Reading a nanobody interface against a DUF262 domain

Target, a DUF262 domain-containing protein from Morganellaceae: MKLAYPRTKENYTLKVLRLYALTEIFVTPPVVTGDIYTVDLALLHIMTPNNHFKDESKIASLKHSYTHGEKVSPLLVSVVIVDGLPKLAVMDGFQRYCALMEIVAEGGQIEGVDVKEA

Starting nanobody: QVQLQESGGGLVQAGGSLRLSCAASERTISRLTVGWFRQAPGREREFLAQIRSRDGSTYYAESVKDRTTISRDNAKNTVYLEMNNLNADDTGIYFCAAVYGVSFKNDKGYRYWGQGTQVTVSS

Structure prediction before any mutation:
């Protein structure tokens, strides 16, 4: 059974998704610490992928940080609806997203991504 | 810096079992995905098993999954590998390896490596 998604302005927040148990699209319910959510990489969405600049040296540094347990700032996201499903559009953190995607391209499976609402 | 130390290797009779330990420095084992590998003489290093940091889920190479168990004890900051029904082909150096926040099924993604422990299976 699919739950009906709320159609108000509140349907576009992480708090609303959590509160209404609209987590069928998450592999695991997000872990919450303060205003930071840990979510599946697959939920992240780049709205305009061709409009972003890649900084290769920053991406390399971020890959190191992610795989060595160093602190990396949460990505700023906004909830959007893509093909009828909630996704987390990346508002800030494109280089972090690229670093995570490069880790995946190398055969890694990302265990969780820290995000916060823009 | 995470340091890993394997122990529990040695001489084992064919048909016997082994139980290897991978102790981590600092209280970090719960944040690490830990994998076990082995390298037989003259062969490439092969993946055996991993335990993921996020949920403790396990994954095993097909060749050993029916006789192998990986487990974690966070209180002891240690990951274990148990393997039963050993044969001569199980002889080699066994390594534990670890990485934060990611899991890999090959050795190139793991960032921290132990020095290895020898396992020798006699017929």

The nanobody's CDR3 lies across two target segments: Thr67 to Gly69, at the end of a helix, and the loop from Gly107 to Glu111. CDR1 and CDR2 also reach target Glu111. All structures and outcomes here are computed, so real binding may differ.

Numbering is sequential along each chain, with no antibody scheme. Every edit is to the nanobody, and each mutant is compared with the parent sequence, the best design so far.

1. Problem: Gly101 makes a backbone hydrogen bond with target Glu111. What does glutamine in place of Gly101 do? Solution: Computed binding goes up, and this mutant becomes the parent sequence. Gln101 keeps that bond, packs against target Tyr66 and hydrogen-bonds to the target's Gly112 backbone. It probably fills space that glycine leaves empty, although nanobody Thr33 and Ser53 lose their bonds to target Glu111.

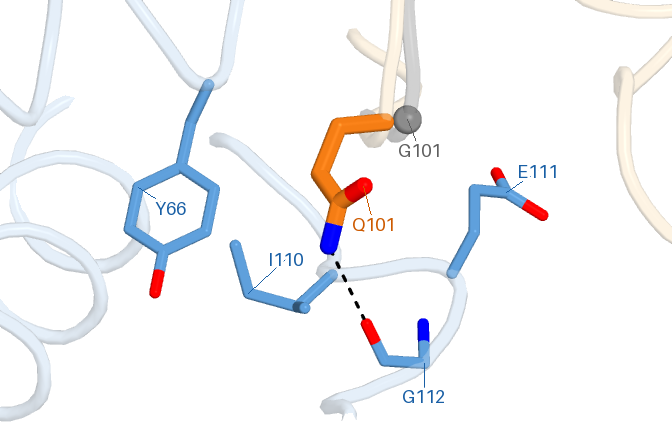
Glutamine (orange) in place of Gly101 (gray), with target Tyr66, Glu111 and Gly112 (blue). These views use one predicted model apiece and draw its polar contacts as dashes; a bond that most other predictions lack is treated as absent in the text.

2. Problem: Arg111 hydrogen-bonds to target Thr67 and packs against it and His68. How does glutamine in place of Arg111 fare? Solution: The mutant is predicted to bind more weakly and is dropped. Gln111 touches only target His68, perhaps offering too little to offset the lost Thr67 contacts.

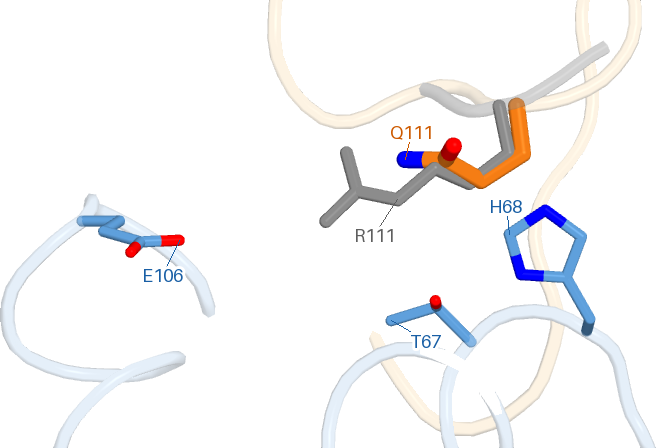
Glutamine in place of Arg111, with target Thr67 and His68.

3. Problem: Val102 packs against target Ile103 and Ile110, and Tyr112 against target His68. What follows from asparagine in place of Val102 and glutamine in place of Tyr112? Solution: Computed binding falls sharply, and the pair is discarded. No reliable pose emerges. Polar amides may suit these packing roles poorly, but either edit could be responsible.

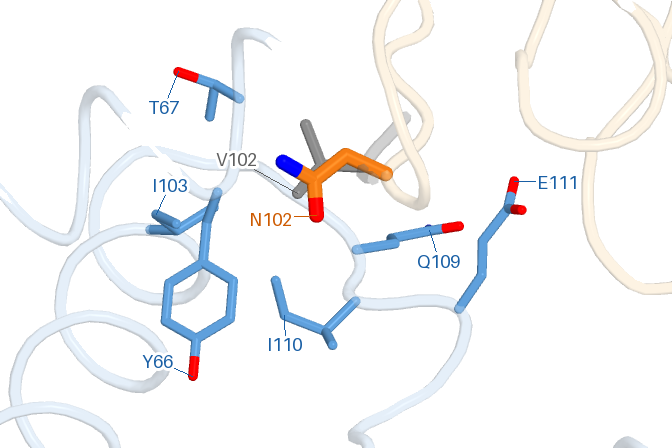
Asparagine in place of Val102, with target Ile103 and Ile110.

4. Problem: Arg52 rests against target Glu111. Can histidine in place of Arg52 serve? Solution: The edit is predicted to be very damaging, so arginine stays. The nanobody finds no convincing placement. Shorter and mostly uncharged, histidine is probably a poor partner for the glutamate.

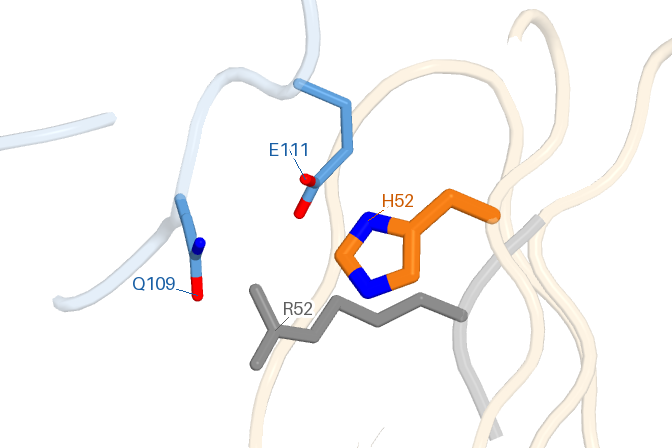
Histidine in place of Arg52, with target Gln109 and Glu111.

5. Problem: Ser103 hydrogen-bonds to the target's Gln109 backbone and to Glu111, while Arg111 contacts target Thr67 and His68. What about phenylalanine in place of Ser103 and threonine in place of Arg111? Solution: They are predicted to weaken binding greatly and are not kept. The pose is uncertain. Losing serine's hydroxyl may matter, though the edits cannot be separated.

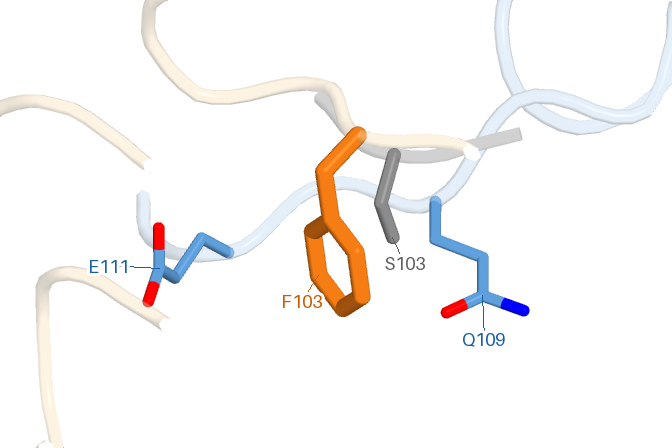
Phenylalanine in place of Ser103, with target Gln109 and Glu111.

6. Problem: Val99 packs against target Thr67. What is the effect of leucine in place of Val99? Solution: This is expected to hurt badly, and valine remains. No dependable complex is modelled. Both residues are hydrophobic, so leucine's extra length or different branching is the likely trouble.

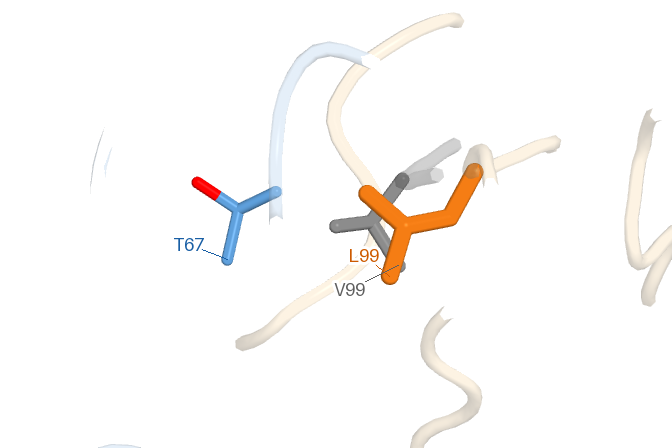
Leucine in place of Val99, with target Thr67.

7. Problem: Tyr100 shares a backbone bond with target Thr67 and covers Thr67 to Gly69; Ser103 bonds to target Gln109 and Glu111. How do glutamate in place of Tyr100 and valine in place of Ser103 fare? Solution: Computed binding drops steeply, and neither is retained. With no trustworthy pose, the lost ring and the lost hydroxyl are both suspects.

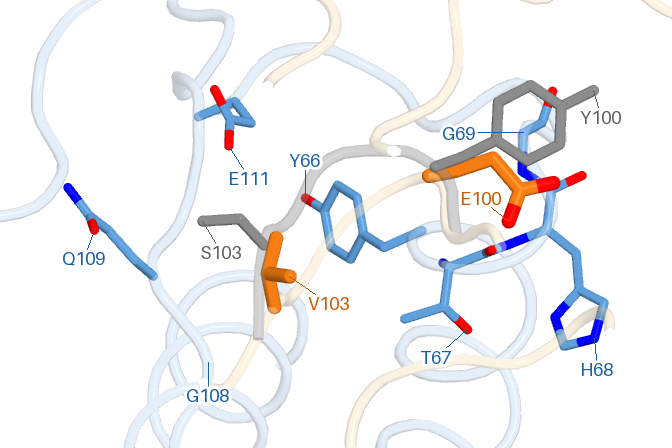
Glutamate in place of Tyr100 and valine in place of Ser103, overlaid on the parent pose, with target Thr67, His68, Gln109 and Glu111.

8. Problem: Tyr100 and Tyr112 both pack against target His68. What happens with arginine in place of Tyr100 and phenylalanine in place of Tyr112? Solution: The mutant is predicted to bind far more weakly and is set aside. Its placement is unresolved. Exchanging a flat ring for a flexible cation is the bigger chemical change, but Tyr112's hydroxyl could also matter.

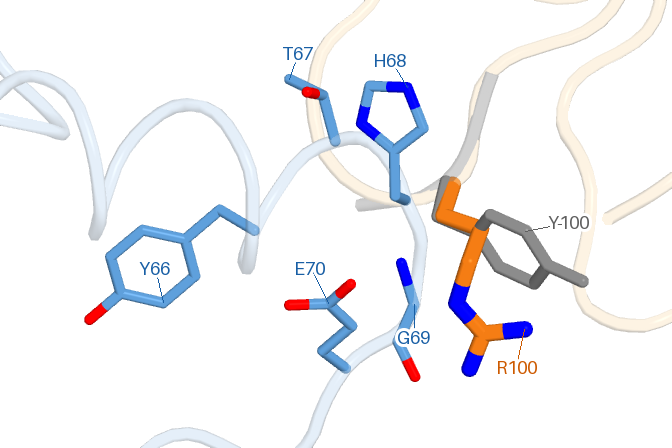
Arginine in place of Tyr100, overlaid on the parent pose, with target Thr67, His68 and Gly69.

9. Problem: Arg52 lies against target Glu111, and Arg111 against target Thr67 and His68. What comes of lysine in place of Arg52 and valine in place of Arg111? Solution: The pair is predicted to be advantageous and enters the parent sequence. Lys52 stays against target Glu111 and adds a hydrogen bond to target Gln109; Val111 packs against target His68. Retained positive charge and compact nonpolar packing are both plausible contributors, and neither edit can take sole credit.

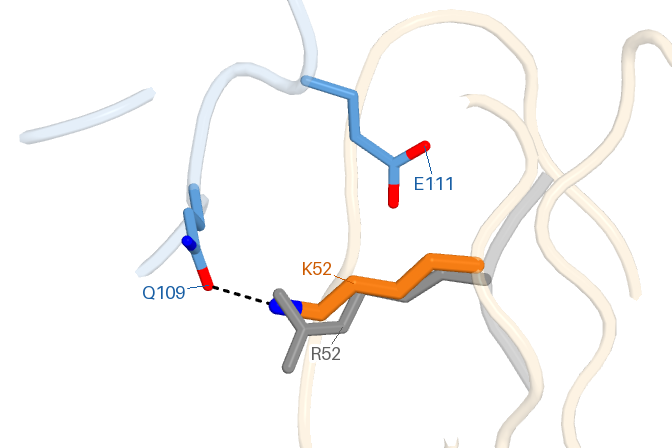
Lysine in place of Arg52, with target Gln109 and Glu111.

10. Problem: Val111 packs against target His68. How does glutamate in place of Val111 compare? Solution: Computed binding goes far down, so valine stays. The glutamate still touches target His68, so the contacts do not explain the loss. A negative charge may be unwelcome here.

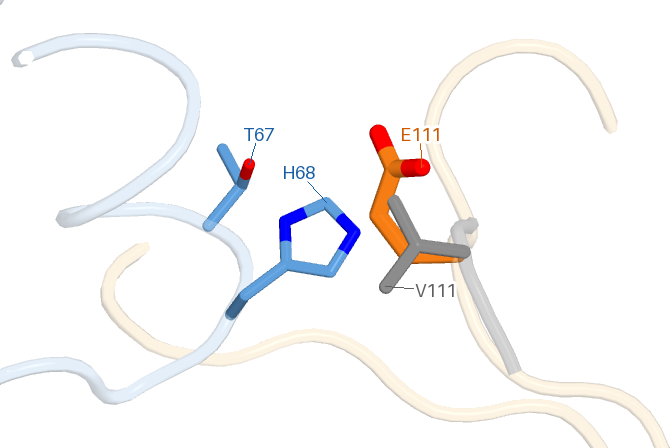
Glutamate in place of Val111, with target Thr67 and His68.

11. Problem: Tyr100 covers target Thr67 to Gly69, and Val111 touches target His68. What do lysine in place of Tyr100 and asparagine in place of Val111 do? Solution: They are predicted to be highly damaging and are dropped. No settled pose appears. Both remove packing surface around target His68, a possible shared cause.

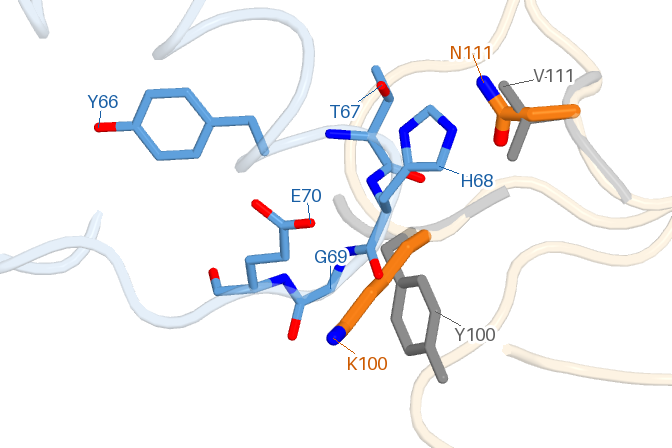
Lysine in place of Tyr100 and asparagine in place of Val111, overlaid on the parent pose, with target Thr67, His68 and Gly69.

12. Problem: Arg54 forms a salt bridge with target Asp40 and bonds to the backbone of target Pro29, Thr38 and Glu111. Tyr112 packs against target His68 and bonds to its backbone. What about isoleucine in place of Arg54 and asparagine in place of Tyr112? Solution: The mutant is predicted to bind much more weakly and is discarded. Ile54 contacts only target Glu111, Asn112 just grazes target His68, and nanobody Gln101 loses its bond to target Gly112. The interface probably suffers on both flanks.

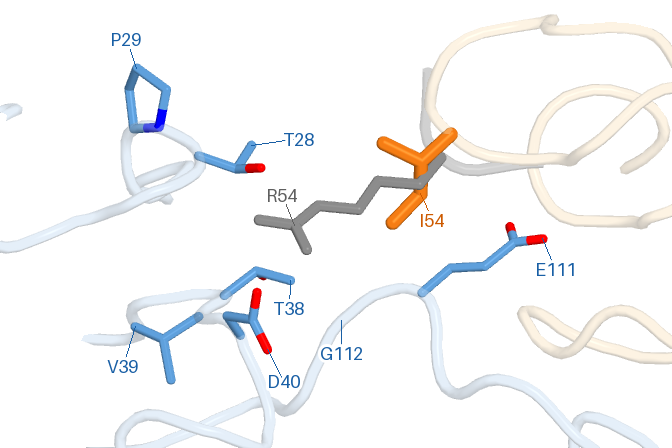
Isoleucine in place of Arg54, with target Pro29, Thr38, Asp40 and Glu111.

13. Problem: Thr33 brushes target Glu111, while Lys52 contacts target Gln109 and Glu111. What results from lysine in place of Thr33 and threonine in place of Lys52? Solution: Together they are expected to hurt severely, and the parent sequence stands. No credible pose is found. The relocated charge may miss the glutamate, or Lys33 may crowd its neighbours.

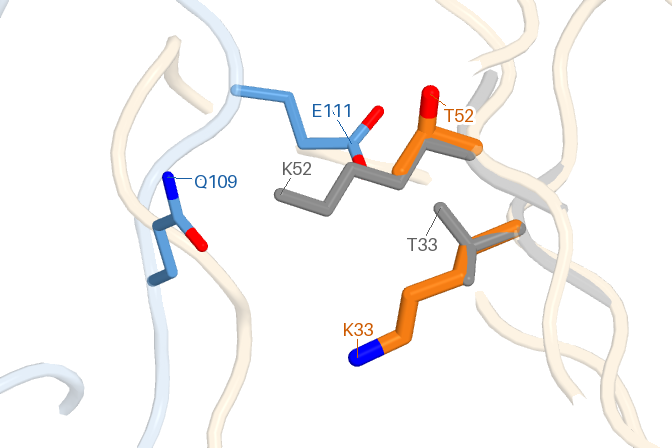
Lysine in place of Thr33 and threonine in place of Lys52, overlaid on the parent pose, with target Gln109 and Glu111.

14. Problem: Ser53 hardly reaches target Glu111, and Val102 packs against target Ile103 and Ile110. How do leucine in place of Ser53 and alanine in place of Val102 fare? Solution: They are predicted to strengthen binding, and both are carried forward. Leu53 has no consistent target contact, and Ala102 touches only target Ile110. Nanobody Arg31 gains hydrogen bonds to target Thr38 and Glu111 and a salt bridge with target Asp114, while Lys52 and Arg54 shed some contacts. The nanobody may be settling slightly differently.

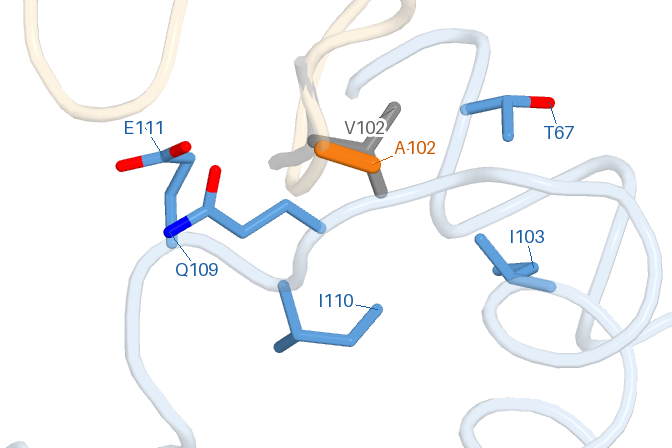
Alanine in place of Val102, with target Ile103 and Ile110.

15. Problem: Ala102 packs against target Ile110. What does valine in place of Ala102 do, with Leu53 retained? Solution: Computed binding goes down sharply, so alanine stays. Val102 regains target Ile103, but nanobody Arg31 loses its bond to the target's Glu111 backbone and Gln101 its packing against target Leu100. Alanine's small size therefore seems important alongside Leu53, perhaps letting neighbouring residues approach more closely.

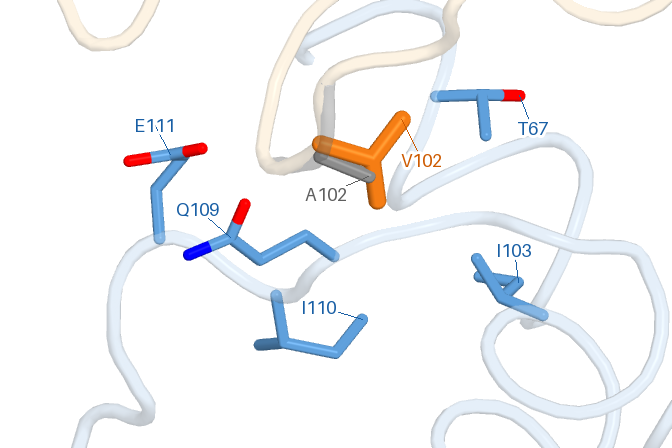
Valine in place of Ala102, with target Ile103 and Ile110.

16. Problem: Ser103 bonds to target Gln109 and Glu111, and Phe104 lies over target Gly107 and Gly108. What follows from arginine in place of Ser103 and methionine in place of Phe104? Solution: The pair is predicted to weaken binding greatly and is not kept. The modelled placement is unreliable. Arginine may be too bulky, or methionine may cover the exposed glycine backbone less well than a ring.

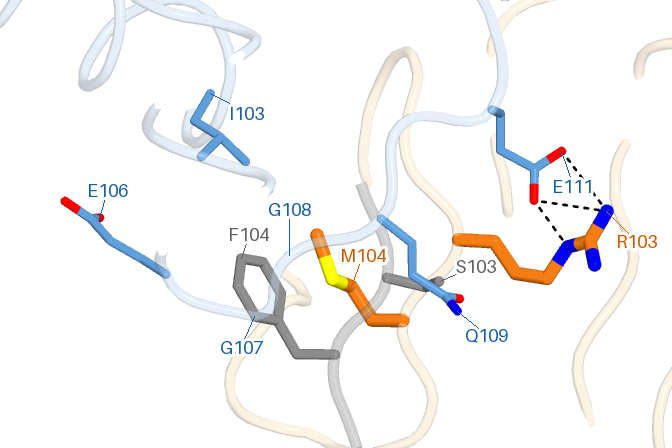
Arginine in place of Ser103 and methionine in place of Phe104, with target Gly107, Gly108, Gln109 and Glu111.

17. Problem: Arg31 bonds to target Thr38 and Glu111 and pairs with target Asp114. What is the effect of tryptophan in place of Arg31? Solution: It is predicted to be tolerated, with about the same result, and the parent sequence is retained. Trp31 packs against target Thr38, Glu111 and Gly112. Its broad ring may compensate for the lost polar bonds.

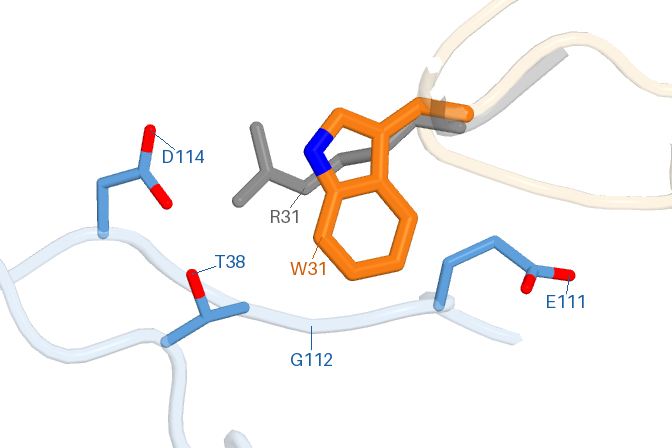
Tryptophan in place of Arg31, with target Thr38, Glu111, Gly112 and Asp114.

The best design is mutant 14, carrying Lys52, Leu53, Gln101, Ala102 and Val111. It is predicted to bind much more tightly than the start, with moderate confidence in its interface.

Final nanobody: QVQLQESGGGLVQAGGSLRLSCAASERTISRLTVGWFRQAPGREREFLAQIKLRDGSTYYAESVKDRTTISRDNAKNTVYLEMNNLNADDTGIYFCAAVYQASFKNDKGYVYWGQGTQVTVSS

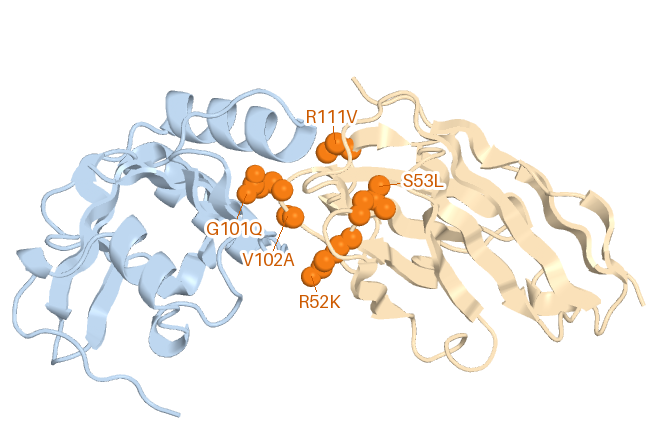
The final complex, with the target pale blue, the nanobody pale orange and the changed side chains as orange spheres.

The predictions favor a CDR3 that makes backbone hydrogen bonds to target Thr67, Gln109 and Glu111, with glutamine at nanobody position 101 reaching target Tyr66 and Gly112 and a small alanine at 102 against target Ile110. They favor long, positive side chains at 52 and 54 around target Glu111, and compact valines at 99 and 111 beside target Thr67 and His68. Position 31 accepts either arginine or tryptophan.

Tyr100, Ser103, Phe104 and Tyr112 are best preserved, although each was changed only alongside another edit. The clearest things to avoid, according to the predictions, are histidine at nanobody position 52, leucine at 99, glutamate or glutamine at 111, and valine at 102 when Leu53 is present.